Mutating a minibinder against a nitrogen fixation protein

The target, a nitrogen fixation protein from a Rhodocyclaceae bacterium: MTRVAIATQGFSQVSRHAGRAREWIVAELAGEGEAFSFVRITLAAEEILHLATEDKPHPLDGVELFVAGSAGEGFVRHMARRGAEVVLTGETDPQRVCELLSSARALPEPGFDPTRVLCRIRDLFSRH

The starting design, a minibinder of 67 residues: SEEERFEQLWEEAEPVLRRMYREGDPDFAGLSDEEFGRVMDRLRERFREIFDTGEYQTAEEIYDYIN

The site on the target was rich in charge, with basic Arg20, Arg22, Lys56, Arg77 and Arg81 and acidic Glu23, Glu46, Glu54 and Asp55. Ala45, Ile48, Leu51 and Ala52 supplied nonpolar surface, and His50, Thr53, Gly74 and His78 completed the site, which lay mostly on helices and loops. All complexes described here were computer models, and the binding outcomes were predicted from them, not measured.

Each trial altered the parent sequence, meaning the best design up to that point. The starting design served as the first parent, and the model could not place it reliably on the target.

1. L31I exchanged a binder loop leucine, which had no assignable contacts, for an isomer that branches closer to the backbone. Predicted binding was essentially unchanged, and the parent sequence was retained. The variant also lacked a reliable placement, so reshaping this nonpolar side chain appeared insufficient to settle the binder.

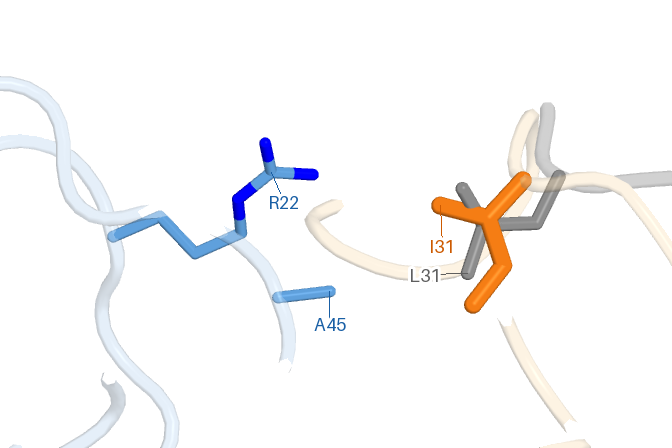
The binder's L31I mutation, with the old side chain in gray, the new one in orange, and target residues Arg22 and Ala45 in blue. Dashes in these pictures mark polar contacts in a single prediction; some don't hold up in repeat predictions, and the text doesn't count them.

2. I66W put a large aromatic side chain into helix 3 of the binder, where Ile66 had no established partner. The calculation disfavored the mutation, and it was dropped. Tryptophan may have been too bulky, but the complex was too uncertain to show a cause.

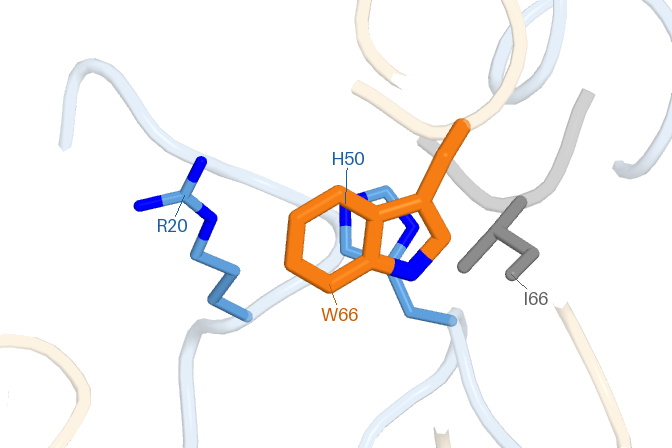
I66W on the binder, shown with target residues Arg20 and His50.

3. E12H replaced an acidic residue of binder helix 1, whose contacts were unknown, with a mostly neutral imidazole. The variant came out about level in the prediction and was not kept. His12 made no consistent contact with the target, which may explain why the change of charge mattered little.

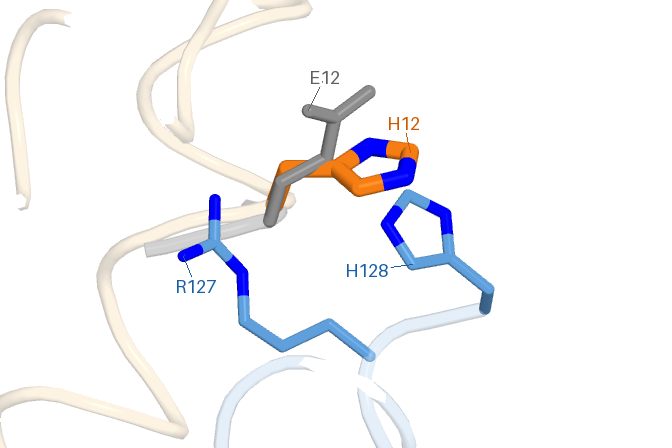
E12H on the binder, shown with target residues Arg127 and His128.

4. L31A trimmed the binder's loop residue Leu31, still without a defined partner, to a methyl group. This variant underperformed in silico, so leucine stayed. No dependable complex emerged. Since isoleucine had been tolerated, the loss of nonpolar bulk was a plausible cause, whether within the binder or against the target.

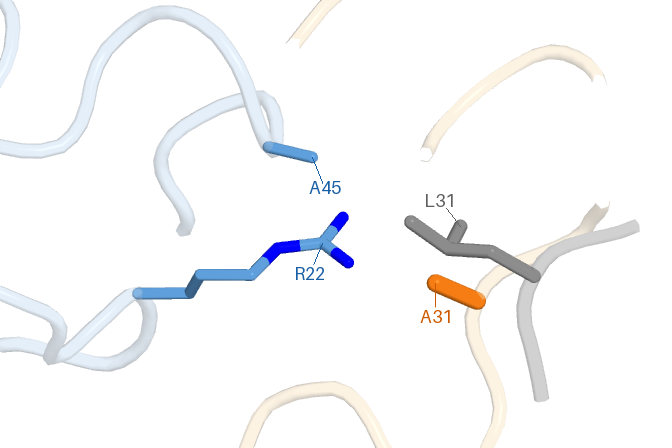
L31A on the binder, shown with target residues Arg22 and Ala45.

5. Y63D swapped an aromatic residue of binder helix 3, with no known target contacts, for a short acid. The calculation had no real preference, and the parent sequence stood. The binder's position remained unresolved, giving no sign that the new charge had found a partner.

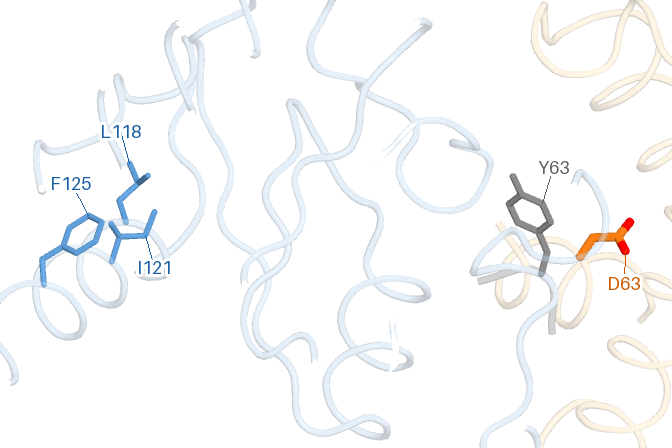
Y63D on the binder, shown with target residues Leu118, Ile121 and Phe125.

6. Q8N shortened an amide side chain in binder helix 1 by a methylene group; what Gln8 touched could not be determined. By the model, the variant was about as likely to bind as its parent, and it was set aside. Asparagine generally suits helices less well, but no clear penalty appeared, and the placement stayed uncertain.

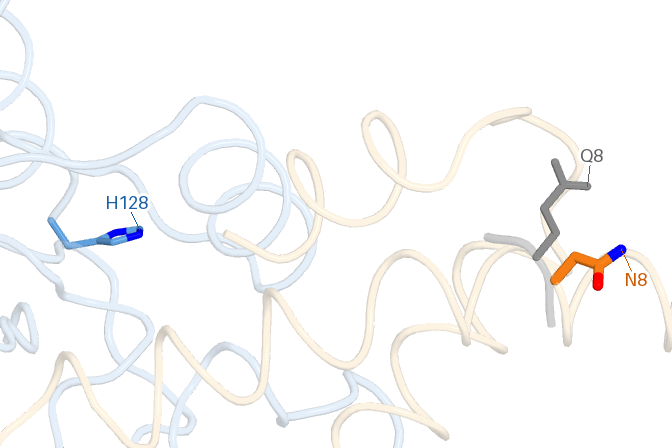
Q8N on the binder, shown with target residue His128.

7. Y63M gave binder position 63 a flexible nonpolar chain in place of tyrosine, whose partners were undefined. It performed much like the parent sequence in silico, and tyrosine remained. The variant had no trustworthy orientation on the target. With aspartate and methionine both neutral, this position seemed fairly indifferent to chemistry in the starting design.

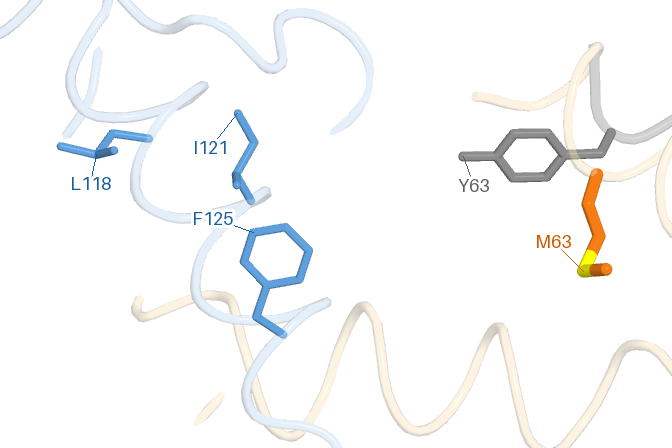
Y63M on the binder, shown with target residues Leu118, Ile121 and Phe125.

8. L31F introduced a rigid ring at the binder's Leu31, for which no contacts were established. The variant came out behind in the prediction and was discarded. There was no reliable interface to explain why. Taken together, the substitutions here suggested a preference for a medium-sized aliphatic side chain, with alanine too small and phenylalanine too large or too flat.

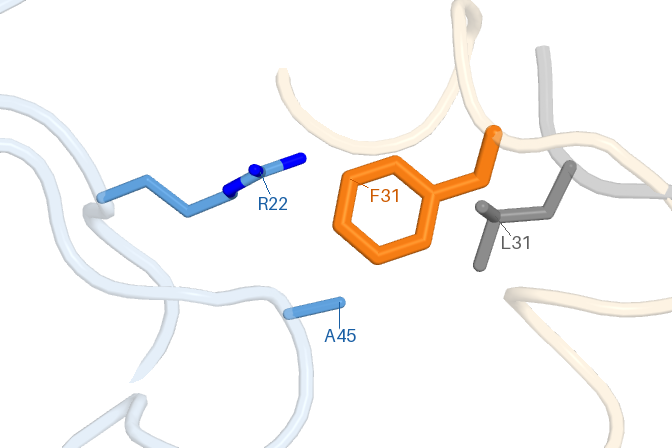
L31F on the binder, shown with target residues Arg22 and Ala45.

9. F28M traded a binder loop aromatic, its contacts unresolved, for a more flexible hydrophobic residue. Predicted binding hardly moved, so Phe28 was kept. Methionine may have preserved enough nonpolar character, although the model again failed to settle on a complex.

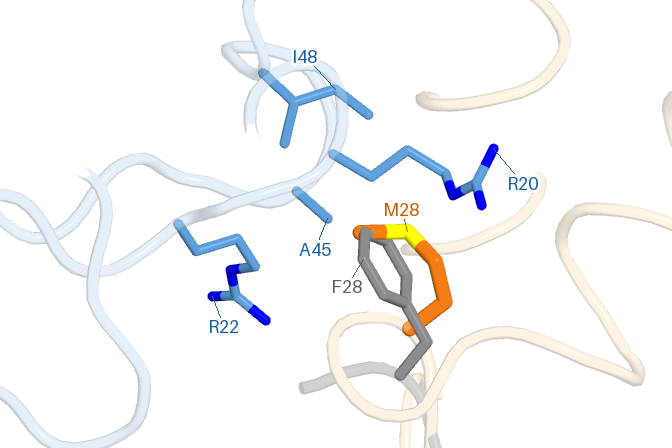
F28M on the binder, shown with target residues Arg20, Arg22, Ala45 and Ile48.

10. D25S replaced the binder's loop residue Asp25, which had no identifiable partner, with a small, neutral, polar residue. The mutation was neither favored nor disfavored by the calculation and was not adopted. Ser25 only grazed target Arg20, probably too lightly to matter.

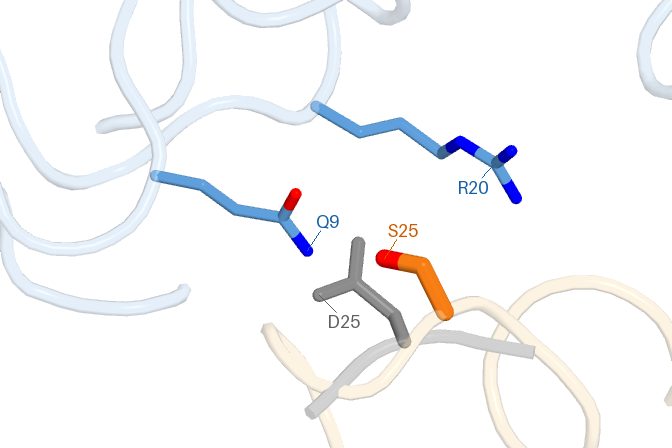
D25S on the binder, shown with target residues Gln9 and Arg20.

11. M20Q put a polar amide of similar length in place of Met20 in binder helix 1, where contacts could not be assigned. The two designs were roughly tied in the prediction, and methionine stayed. The variant could not be positioned with confidence either, leaving the result without a structural explanation.

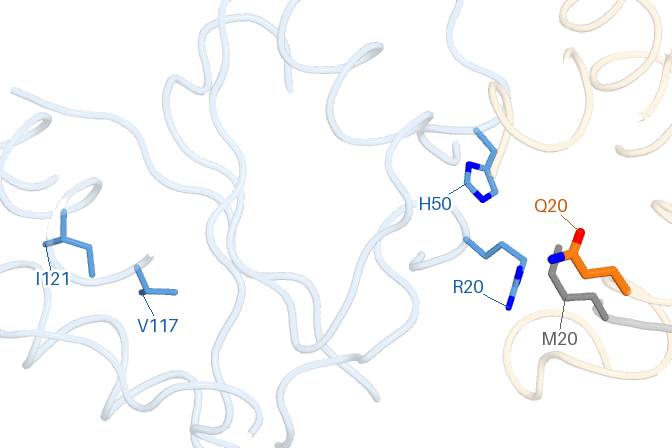
M20Q on the binder, shown with target residues Arg20, His50, Val117 and Ile121.

12. Y65E replaced a tyrosine of binder helix 3, which had no established contacts, with an acid. The variant outperformed its parent in silico by a wide margin and became the new parent sequence. The binder now took a defined position, with Glu65 forming a salt bridge to target Arg77. This charge pair probably helped fix its orientation, though removing the tyrosine may also have contributed. An acid at position 63 had brought no gain, suggesting that the location of the charge mattered more than net charge.

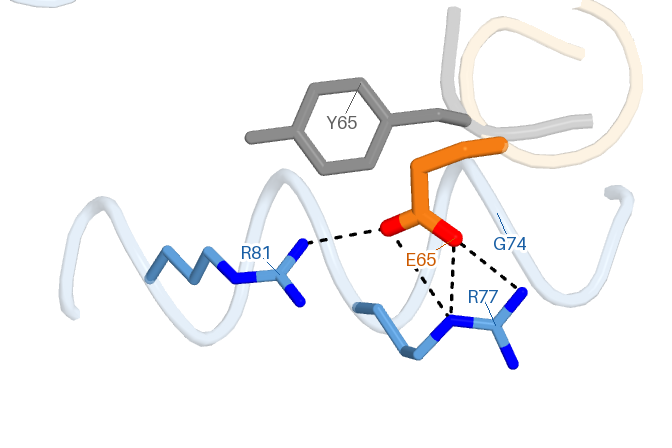
Y65E on the binder, shown with target residues Gly74, Arg77 and Arg81.

13. D25I placed a branched hydrocarbon in the binder loop, where Asp25 now formed a salt bridge with target Arg20. Predicted binding was improved, and the mutation was carried forward alongside Y65E. Ile25 packed against Arg20. Elsewhere, target His50 gained a hydrogen bond from the backbone of binder Ile66 and lost one with binder Tyr21. Arginine offers a hydrocarbon stem as well as a charge, and covering it may have been worth more than a salt bridge competing with water. Serine's faint contact and neutral result fitted that reading, albeit in an earlier parent. The rearrangement at His50 could also have played a part.

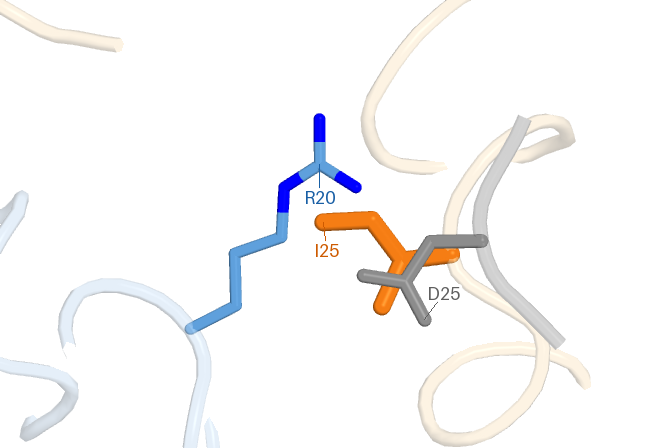
D25I on the binder, shown with target residue Arg20.

14. M20F introduced an aromatic ring into binder helix 1, where Met20 had no persistent contact with the target. By the model, binding was about as likely as before, and the parent sequence stood. Phe20 merely brushed target Arg20. Like the earlier glutamine result, this suggested that binder position 20 contributed little to the interface.

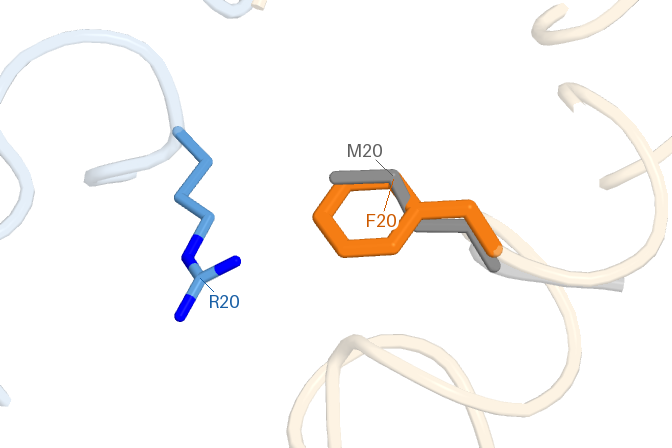
M20F on the binder, shown with target residue Arg20.

15. R46P put proline into binder helix 2, where Arg46 lay against target Leu51, Thr53 and His78. The calculation strongly disfavored the mutation, and it was rejected. The binder no longer had a dependable position on the target. Proline lacks both arginine's reach and the backbone amide hydrogen that a helix uses, so lost packing, a distorted helix or both could have been responsible.

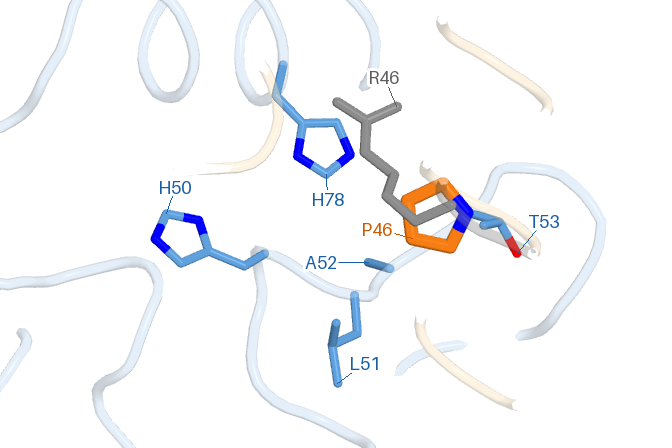
The binder's R46P variant laid onto the parent's pose, with target residues His50, Leu51, Ala52, Thr53 and His78.

16. V39S substituted a small polar side chain for Val39 of binder helix 2, which rested on target Ala45 and Glu46. The variant came out far behind in the prediction, so valine was retained. With serine, the model lost its well-defined complex. Valine's methyl groups had probably supplied a close nonpolar fit that a smaller side chain, with a hydroxyl costly to bury, could not reproduce.

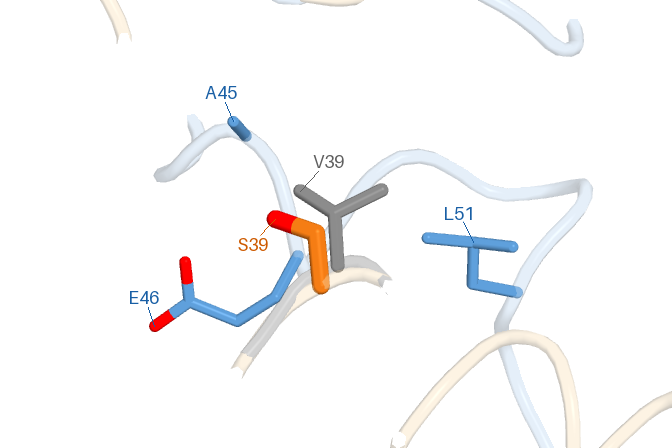
The binder's V39S variant laid onto the parent's pose, with target residues Ala45, Glu46 and Leu51.

17. E45N neutralized and shortened Glu45 of binder helix 2, which formed a salt bridge with target Lys56 but also sat near the negative charge of target Asp55. Predicted binding was about the same, and the mutation was not kept. Asn45 made only glancing contact with target Thr53. Losing an attraction and relieving a repulsion may have roughly cancelled.

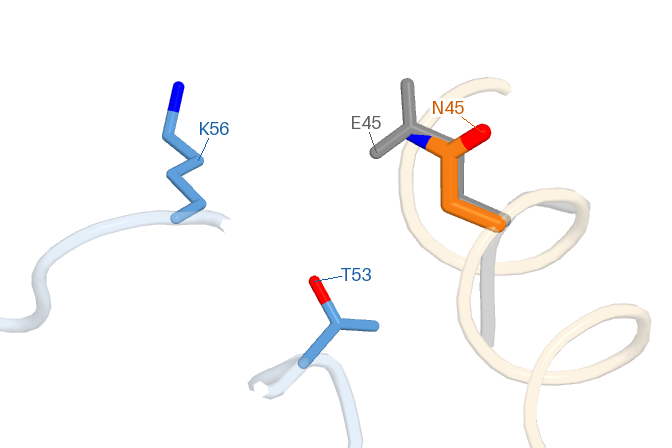
E45N on the binder, shown with target residues Thr53 and Lys56.

The best design overall was D25I/Y65E, which came out far ahead of the starting design in the prediction and had a confidently modeled interface.

Its sequence: SEEERFEQLWEEAEPVLRRMYREGIPDFAGLSDEEFGRVMDRLRERFREIFDTGEYQTAEEIYDEIN

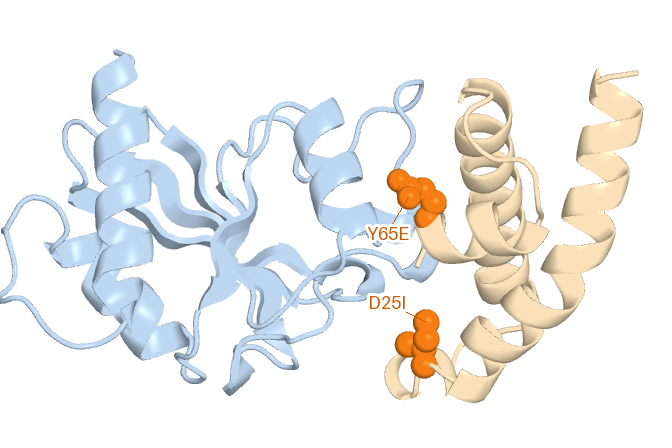
The whole final complex, with the target in pale blue, the binder in pale orange, and the mutated side chains Ile25 and Glu65 as orange spheres.

Against this target, the predictions favored a binder that combined nonpolar packing with well-placed charges. Binder helix 2 carried much of the interface. Val39 met target Ala45 and Glu46, Leu43 met target Leu51, and the long side chain of Arg46 lay across target Leu51, Thr53 and His78. On the same helix, Arg38 formed a salt bridge with target Glu46, Arg42 packed against target Glu46, Leu51 and Lys56, and Glu49 hydrogen-bonded to the backbone of target Glu54. Binder positions 38, 42, 43 and 49 were never varied, so their preferences remained untested.

Beyond that helix, the calculation most clearly favored an acid at binder position 65, facing target Arg77; the untested binder Glu55 paired similarly with target Arg81. In the binder loop it favored hydrophobic Ile25 against target Arg20, even at the cost of a salt bridge. Binder Phe28 covered target Ala45 and Ile48, and binder Leu31 also rested on Ala45.

The changes to avoid, by the model, were proline at binder position 46 and serine at 39, and, on the less certain evidence of the starting design, alanine or phenylalanine at 31 and tryptophan at 66. The predictions favored an unbroken helix 2 with compact nonpolar Val39 and long Arg46, medium-sized aliphatic side chains at 25, 31 and 66, and glutamate at 65.